# Designing an antibody against a Bacillus glutaredoxin family protein

The target, a glutaredoxin family protein from Bacillus: MLVVLYSDDNCFYCQKQKEWFDAQNVEFDERDISKEKNLKEVQQLGAIGVPFTVIYKEYETIKISGLNYKKLKKHLGLV

The starting antibody Fv, with heavy (H:) and light (L:) chains each numbered sequentially: VH: QVQLVQSGPEVKKPGTSMKISCKASGFTSTRYRVQWVRQARGQRLEWIGWIRIDSGITNYAQKFQERVTITRDMSTSTAYMELSSLRSEDTAVYYCAAFYFKGSIYEYWGQGTLVTVSS VL: DIQMTQSPSSLSASVGDRVTITCRASQSDDNYLNWYQQKPGRAPKLLIYAADKLESGVPSRFSGSGSGTDFTLTISSLQPEDFATYYCQQQLLFQSTFGQGTKLEIK

Co-folded model of the target and the binder:
């Protein structure tokens, strides 16, 4: 399972998302959208903003917009 | 003390372009974003797009994608917004706003620039 | 795109009144809702960000609440300087939508 976080260093909600992942002991690959490659990637994924989380599982890919902790807990197997 | 000062009012003919400036002062770094918002008389605020000052990366609202160009000049701390193929419905007050996050959200607005499009 | 609908469109109130303005998003899972105050001939001023967080320098009589699709701005005791138009905004870095505004007038 690979967790990718698209973020911006000038974003309040992105800081909150990273704090939440750290508090839950979730490892993630951070992709800063101040880099054009990452911006194009996240827009091609259909995101309308950041934070935007992609969870790559064996047979599915889960896309989560914003600080949706309910969906994140569900798909990360957290309670 | 952060301040944004915009260029003066403009009167334009349909089919032409306009370009307004937004000069920033009092920032201690270039890690901020300038966004552009417009407001026609009696209408809601309408978001146009932004530029990230340090990288020059832009993002535009879909409605304006084909007509807007946002740029910056770091040597003068000035952002620009150019709108082409002007129509009468582009008549509005255009605002720049700068924001950044460092522990808290900081947001500053320019005074607005009236652009009138008439024949 | 997300649509933002404010209610009421206009409101008359007296100094000292408690005022409530609502904003409904056509879609939501986000708490990226801002509230702005705008006086005639002036740029908007940020009051509330992240639905319920008070911007620095904004009086504590202003408060925000809500989540999902329904959000509320409350002024607990209206002051003379609070007569203005109020806008909500859903701000999602690649997309941003303002409500149509609520004009708050002196009764």
């Amino acid at each position: 399972m690979l967790v990718v976080l698209y973020s911006d260093d000038n974003c309040f909600y992105c800081q909150k998302q990273k704090e939440w992942f750290d508090a839950q002991n979730v490892e993630f690959d951070e992709r800063d959208i101040s880099k054009e490659k990452n911006l194009k990637e996240v827009q091609q994924l259909g995101a309308i903003g950041v934070p935007f989380t992609v969870i790559y599982k064996e047979y599915e890919t889960i896309k989560i917009s914003g600080l949706n902790y309910k969906k994140l807990k569900k798909h990360l197997g957290l309670v | 003390q952060v301040q944004l000062v915009q260029s003066g009012p403009e009167v334009k003919k349909p089919g032409t372009s306009m370009k307004i400036s937004c000069k920033a002062s009092g920032f201690t770094s270039t890690r901020y974003r300038v966004q552009w918002v417009r407001q026609a008389r009696g209408q809601r605020l309408e978001w146009i797009g932004w530029i990230r000052i340090d990288s020059g990366i832009t993002n535009y609202a879909q409605k304006f994608q084909e007509r807007v160009t946002i740029t910056r000049d770091m040597s003068t701390s000035t952002a620009y917004m150019e709108l082409s193929s002007l129509r009468s419905e582009d008549t509005a007050v255009y605002y720049c706003a700068a924001f950044y996050f460092k522990g808290s959200i900081y947001e500053y607005w320019g005074q607005g620039t009236l652009v009138t499009v008439s024949s | 795109d997300i649509q933002m609908t404010q209610s009421p469109s206009s409101l008359s109130a007296s100094v000292g009144d408690r005022v409530t303005i609502t904003c409904r998003a056509s879609q939501s899972d986000d708490n990226y809702l801002n509230w702005y105050q705008q006086k005639p001939g002036r740029a908007p001023k940020l009051l509330i960000y992240a639905a319920d967080k008070l911007e620095s320098g904004v009086p504590s009589r202003f408060s925000g609440s809500g989540s999902g699709t329904d959000f509320t701005l409350t002024i607990s005791s209206l002051q003379p300087e609070d007569f203005a138009t109020y806008y909500c905004q859903q701000q999602l870095l690649f997309q941003s939508t303002f409500g149509q505004g609520t004009k708050l007038e002196i009764k």

Every structure and outcome here is a computer prediction of binding, not a measurement.

## Around target Phe12 and Tyr13

Trial 1 changes H: tyrosine 100 to serine, L: aspartate 29 to threonine and L: tyrosine 32 to methionine. It ranks far worse than the starting design, which remains the incumbent, the best so far and the basis of the next trial. L:Tyr32 originally rests against target Tyr13 and Pro51 (target residues carry no prefix), while H:Tyr100 only grazes Asn10 and L:Asp29 grazes Asn68. The variant has no reliable placement on the target, so its contacts cannot explain the drop.

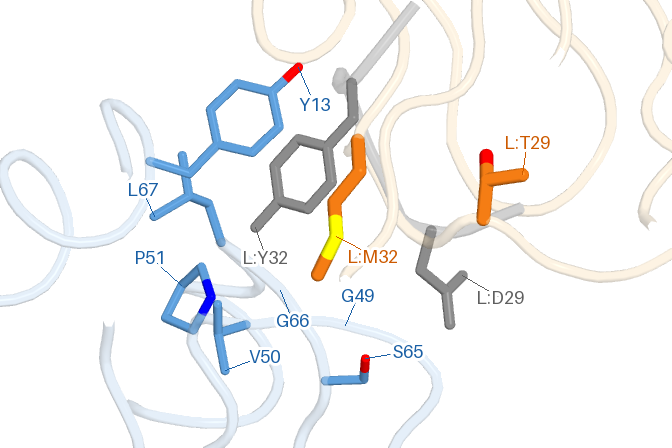
L: tyrosine 32 to methionine and L: aspartate 29 to threonine near Tyr13 and Pro51, with old side chains gray, new ones orange and target residues blue. Dashes in these pictures mark polar contacts in a single prediction; a bond that most other predictions lack is treated as absent in the text.

Trial 2 takes L: alanine 50 to leucine, and predicted affinity decreases. Both side chains touch Phe12 and Tyr13, but with leucine the backbone of L:Asn31 loses its hydrogen bond to Tyr13, and L:Leu93 takes over from L:Phe94 against Ile33. The extra bulk probably nudges the light chain out of a snug fit.

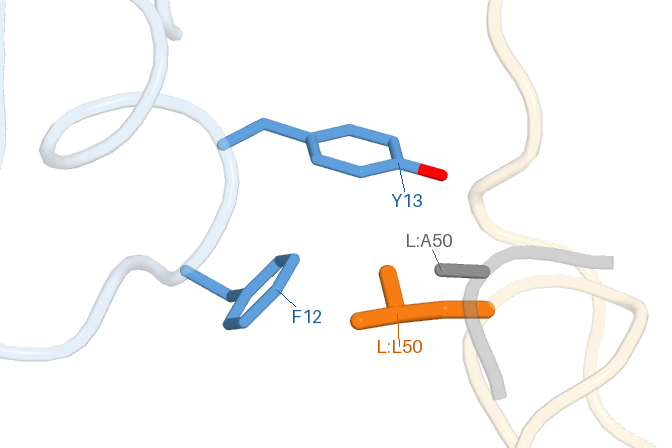
L: alanine 50 to leucine beside target Phe12 and Tyr13.

Trial 3 combines H: phenylalanine 101 to tryptophan, L: asparagine 31 to phenylalanine and L: tyrosine 32 to threonine. The result ranks worse. H:Trp101 keeps a backbone hydrogen bond to Asn10, but its larger ring lies only against Phe12, where phenylalanine also covers Asn10, Cys11 and Gln15. L:Phe31 loses the bond to Tyr13, and L:Thr32 falls short of Pro51. Any of these losses could contribute.

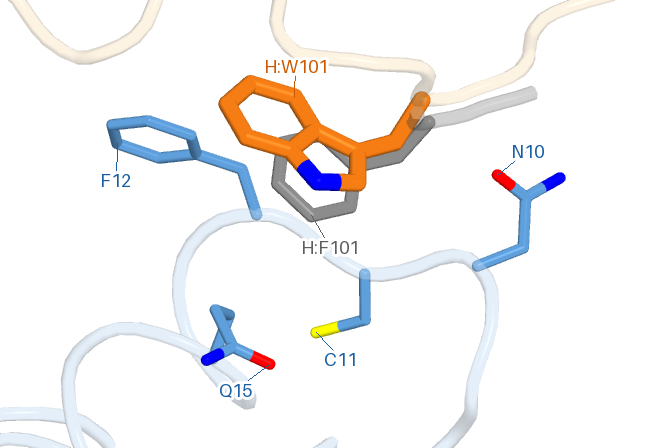
H: phenylalanine 101 to tryptophan among target Asn10, Cys11, Phe12 and Gln15.

## The target loop from Asp8 to Asn10

In trial 4, the replacements are H: arginine 31 to lysine, H: asparagine 59 to threonine and H: phenylalanine 99 to leucine. Predicted affinity decreases sharply. In the incumbent, H:Arg31 hydrogen-bonds to Asn10 and the Asp9 backbone, the H:Phe99 backbone bonds to Asn10, and H:Asn59 brushes Gln43. Each change looks mild, yet together they leave no dependable model of the complex.

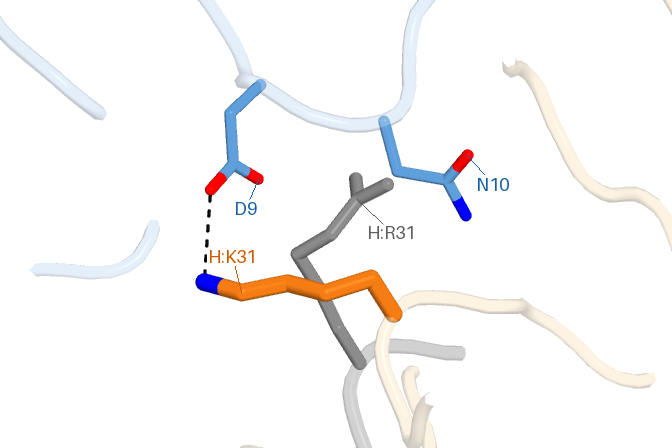
H: arginine 31 to lysine next to target Asp9 and Asn10.

Trial 5 changes H: arginine 33 to histidine, H: tyrosine 100 to asparagine and L: leucine 92 to glycine, and ranks far worse. H:Arg33 forms a salt bridge with Asp8 that a shorter, mostly neutral histidine is unlikely to reproduce. Glycine removes the side chain lying against Ile48, while H:Tyr100 has little contact to lose. These explanations are tentative because the variant's position is uncertain.

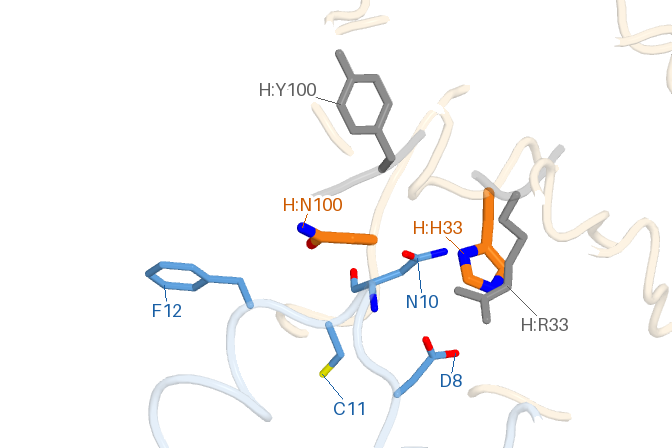
H: arginine 33 to histidine and H: tyrosine 100 to asparagine near target Asp8 and Asn10.

With H: isoleucine 57 to proline, H: phenylalanine 101 to leucine and L: glutamine 95 to leucine, trial 6 ranks worse. H:Pro57 touches Leu39 instead of Glu36, H:Leu101 keeps Asn10 and Phe12 but gives up Cys11 and Gln15, and L:Leu95 nearly lets go of Ile48. A new salt bridge from H:Arg31 to Asp32 and a hydrogen bond from H:Ser55 to the Ser34 backbone apparently fail to compensate.

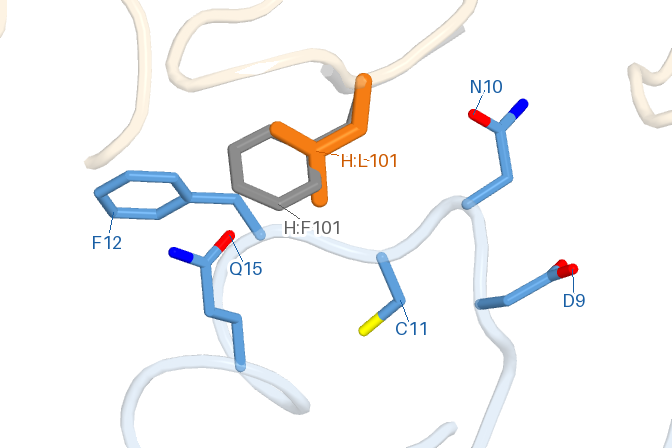
H: phenylalanine 101 to leucine beside target Asn10, Cys11, Phe12 and Gln15.

## The target's Ile48 patch and aspartate pair

Trial 7 brings together L: tyrosine 32 to tryptophan, L: lysine 53 to serine and L: phenylalanine 94 to tryptophan. Predicted affinity decreases greatly. In the incumbent, L:Phe94 nestles among Ile33, Leu39, Val42, Gln43, Ile48 and Gly49, a largely hydrophobic patch, while L:Lys53 leans on Phe12 and L:Tyr32 on Tyr13 and Pro51. Two larger rings may crowd the interface, but there is no trustworthy structure to confirm this.

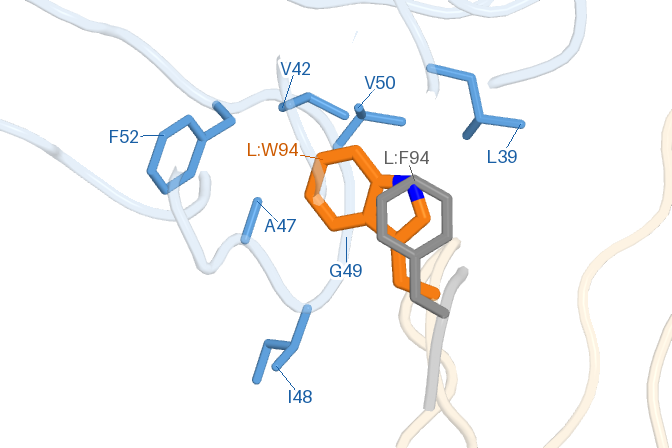
L: phenylalanine 94 to tryptophan, superimposed on the incumbent's pose near target Leu39, Val42 and Ile48.

Trial 8, H: arginine 52 to proline, ranks far worse. The arginine makes salt bridges with both Asp8 and Asp9 and touches Ser34, whereas the variant cannot be placed with confidence. Proline removes the positive charge facing this acidic pair and also restricts the backbone, so either effect may be responsible.

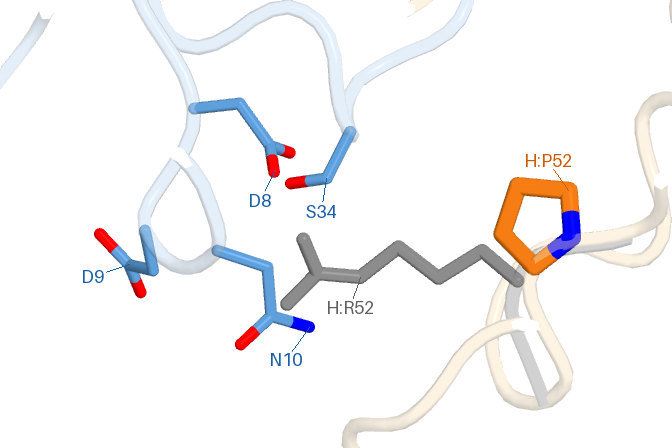
H: arginine 52 to proline opposite target Asp8, Asp9 and Ser34.

Trial 9 tests L: phenylalanine 94 to tryptophan alone, and predicted affinity decreases. Tryptophan touches Gln43, Ala47 and Ile48, but loses Ile33, Leu39, Val42, Gly49 and the backbone hydrogen bond with Ile48. The antibody shifts: L:Tyr32 reaches Gly49, but H:Arg52 loses its bridge to Asp9. The ring seems too large for the patch, with consequences that reach the heavy chain.

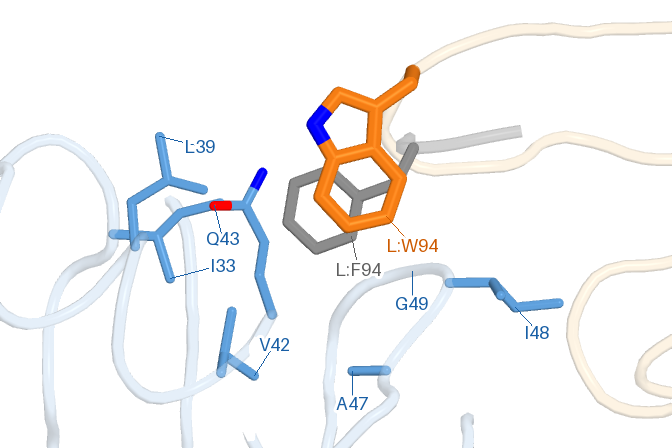
L: phenylalanine 94 to tryptophan among target Ile33, Gln43, Ala47 and Ile48.

## From target Gly49 and Leu67 back to Asn10

Trial 10 changes L: asparagine 31 to tyrosine, L: tyrosine 32 to glutamine and L: phenylalanine 94 to leucine. It ranks better and becomes the incumbent. L:Tyr31 trades the bond to Tyr13 for one to the Gly49 backbone and lies across Gly49, Val50, Ser65 and Gly66. L:Gln32 keeps Tyr13 but not Pro51, and L:Leu94 covers a smaller area, Ala47 through Gly49. Elsewhere, L:Asp30 pairs backbones with Leu67, H:Asn59 bonds to Gln43 and L:Ile2 meets Ile48. The wider reach plausibly outweighs the lost aromatic contacts, though no single replacement can take the credit.

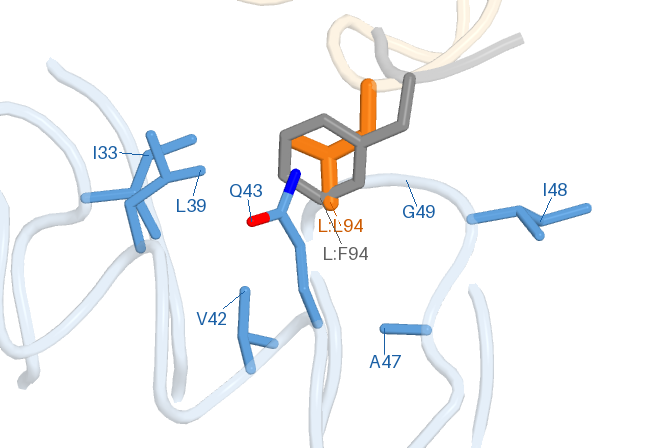
L: phenylalanine 94 to leucine beside target Ala47, Ile48 and Gly49.

Trial 11 introduces H: threonine 58 to glutamate, L: tyrosine 31 to phenylalanine and L: leucine 94 to serine. Predicted affinity decreases steeply, and the modelled complex is unreliable. Phenylalanine lacks the hydroxyl that presumably bonds to Gly49, and serine offers little nonpolar surface to Ala47 and Ile48. H:Thr58 only skims Leu39, but an added charge there could also matter.

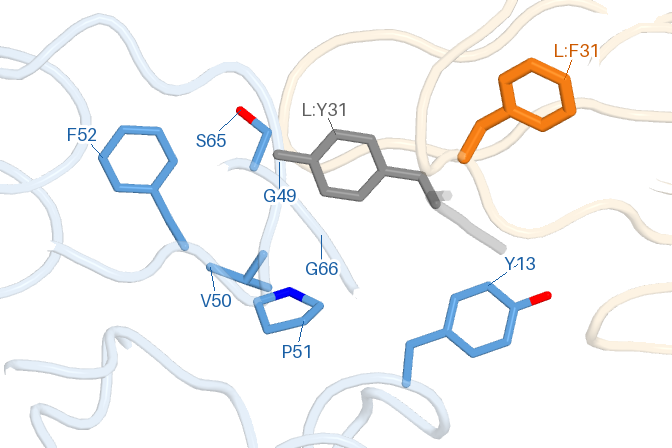
L: tyrosine 31 to phenylalanine near target Gly49, Val50, Ser65 and Gly66.

The replacements in trial 12 are H: arginine 33 to phenylalanine, H: arginine 52 to tyrosine and H: isoleucine 57 to lysine. This variant ranks far worse and finds no convincing fit. Neutral rings cannot reproduce the salt bridges to Asp8 and Asp9, a likely cost that agrees with trials 5 and 8. Lysine also puts a charge where isoleucine rests against Lys35 and Glu36.

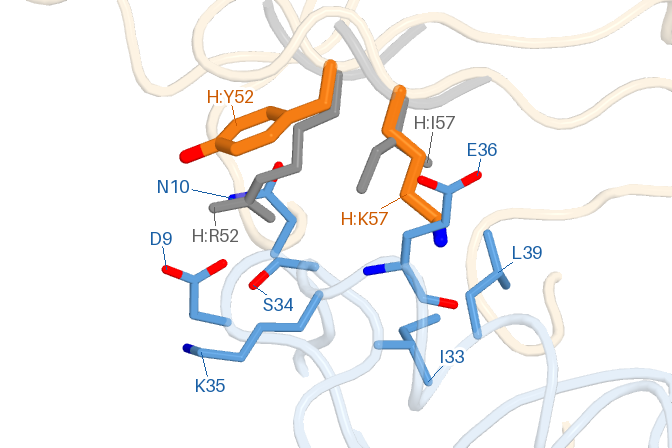
H: arginine 52 to tyrosine and H: isoleucine 57 to lysine, overlaid on the incumbent's pose near target Asp9, Ser34, Lys35 and Glu36.

Trial 13 takes L: leucine 92 to threonine. Predicted affinity increases, and the replacement is kept. Leucine simply leans on Ile48, whereas threonine hydrogen-bonds to its backbone, and both pair backbones with Val50. L:Tyr31 and L:Gln95 gain contact with Ile48, and L:Tyr31 bonds to the Pro51 backbone, although H:Arg31 loses a salt bridge to Asp9. A smaller, polar side chain appears to satisfy exposed target backbone while letting its neighbors move closer.

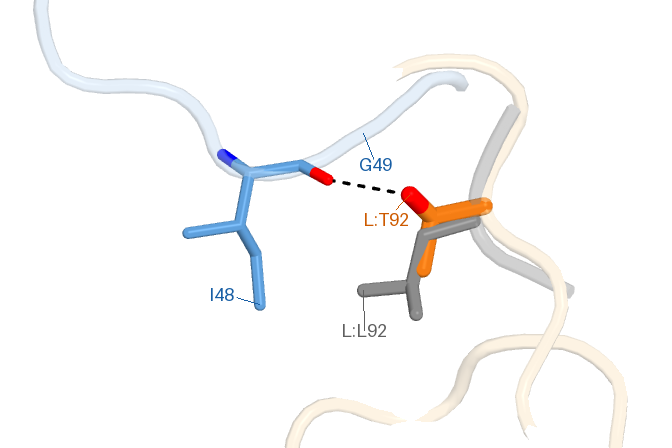
L: leucine 92 to threonine next to target Ile48 and Gly49.

Trial 14 combines L: aspartate 30 to isoleucine, L: glutamine 32 to tyrosine and L: threonine 92 to serine, and ranks far worse. L:Asp30 touches Gly66 and pairs backbones with Leu67, but L:Ile30 makes no lasting contact. L:Tyr32 adds hydrogen bonds to the Phe12 and Tyr13 backbones, and L:Ser92 keeps threonine's bonds, though L:Gln95 leaves Ile48. Losing the hold on Leu67 is a plausible cause, but it is not isolated. Added hydrogen bonds do not guarantee a better rank.

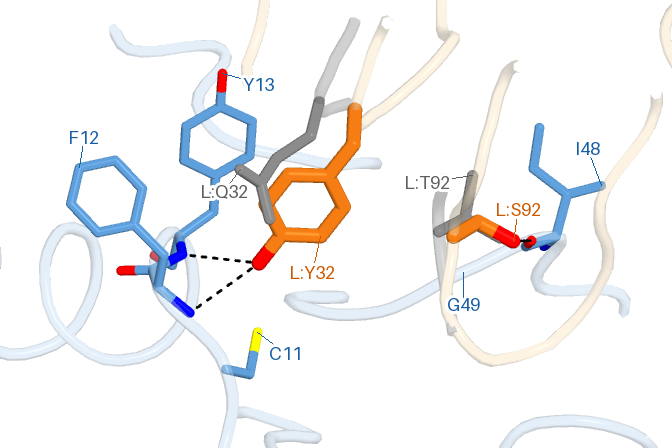
L: glutamine 32 to tyrosine and L: threonine 92 to serine near target Phe12, Tyr13 and Ile48.

Trial 15 changes H: arginine 31 to lysine, H: phenylalanine 101 to leucine and L: leucine 93 to isoleucine. It ranks better, and all three carry forward. H:Lys31 bonds through its backbone to Asn10, replacing arginine's bond to the Asp9 backbone. H:Leu101 still touches Asn10, Phe12 and Gln15 but loses Cys11 and the bond to Asn10, while L:Ile93 keeps Cys11 and Val50 and leaves Asp8. Nearby, H:Arg33 and H:Phe99 gain contacts with Asn10, and H:Ile105 with Phe12, which may explain the improvement. Both heavy-chain replacements also occur in lower-ranking variants (trials 4 and 6), so a combination's outcome is no verdict on each of its parts.

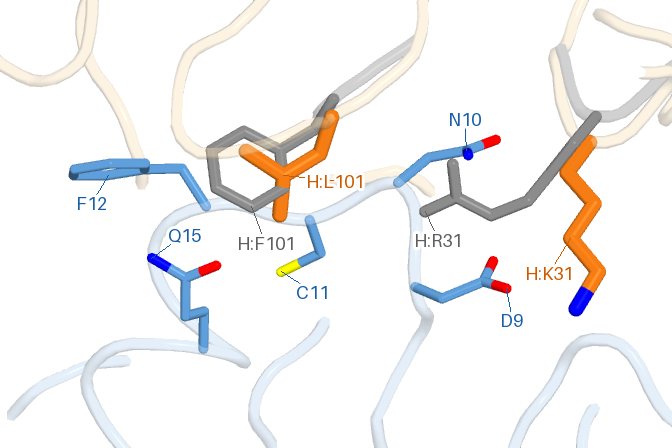
H: phenylalanine 101 to leucine and H: arginine 31 to lysine around target Asp9, Asn10, Phe12 and Gln15.

## The interface as a whole

The best design comes from trial 15 and ranks far better than the start, with a confidently predicted interface. It carries L:Tyr31, L:Gln32 and L:Leu94 from trial 10, L:Thr92 from trial 13, and H:Lys31, H:Leu101 and L:Ile93 from trial 15.

Its sequence: VH: QVQLVQSGPEVKKPGTSMKISCKASGFTSTKYRVQWVRQARGQRLEWIGWIRIDSGITNYAQKFQERVTITRDMSTSTAYMELSSLRSEDTAVYYCAAFYLKGSIYEYWGQGTLVTVSS VL: DIQMTQSPSSLSASVGDRVTITCRASQSDDYQLNWYQQKPGRAPKLLIYAADKLESGVPSRFSGSGSGTDFTLTISSLQPEDFATYYCQQQTILQSTFGQGTKLEIK

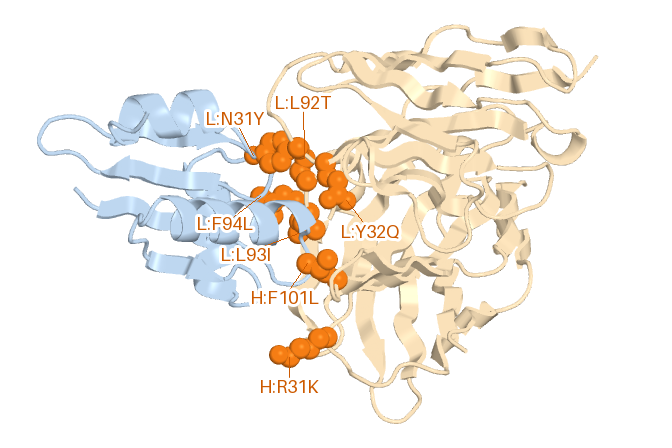
The whole final complex, with the target pale blue, the binder pale orange and side chains that differ from the start as orange spheres.

On the heavy chain, the predictions favor positive charge facing Asp8 and Asp9, supplied by H:Arg33 and H:Arg52, and nonpolar side chains such as H:Leu101 and H:Ile105 against Phe12. On the light chain, single replacements support the small L:Ala50 beside Phe12 and Tyr13 and the hydrogen-bonding L:Thr92 at the Ile48 backbone. Less directly, combined replacements favor the ring and hydroxyl of L:Tyr31 at Gly49, the polar L:Gln32 at Tyr13, the moderately sized, hydrophobic L:Leu94 at Ile48, and an intact backbone pairing between L:Asp30 and Leu67. The predictions argue against removing either arginine, enlarging L:Ala50 to leucine, or putting a ring as large as tryptophan in the place of L:Leu94.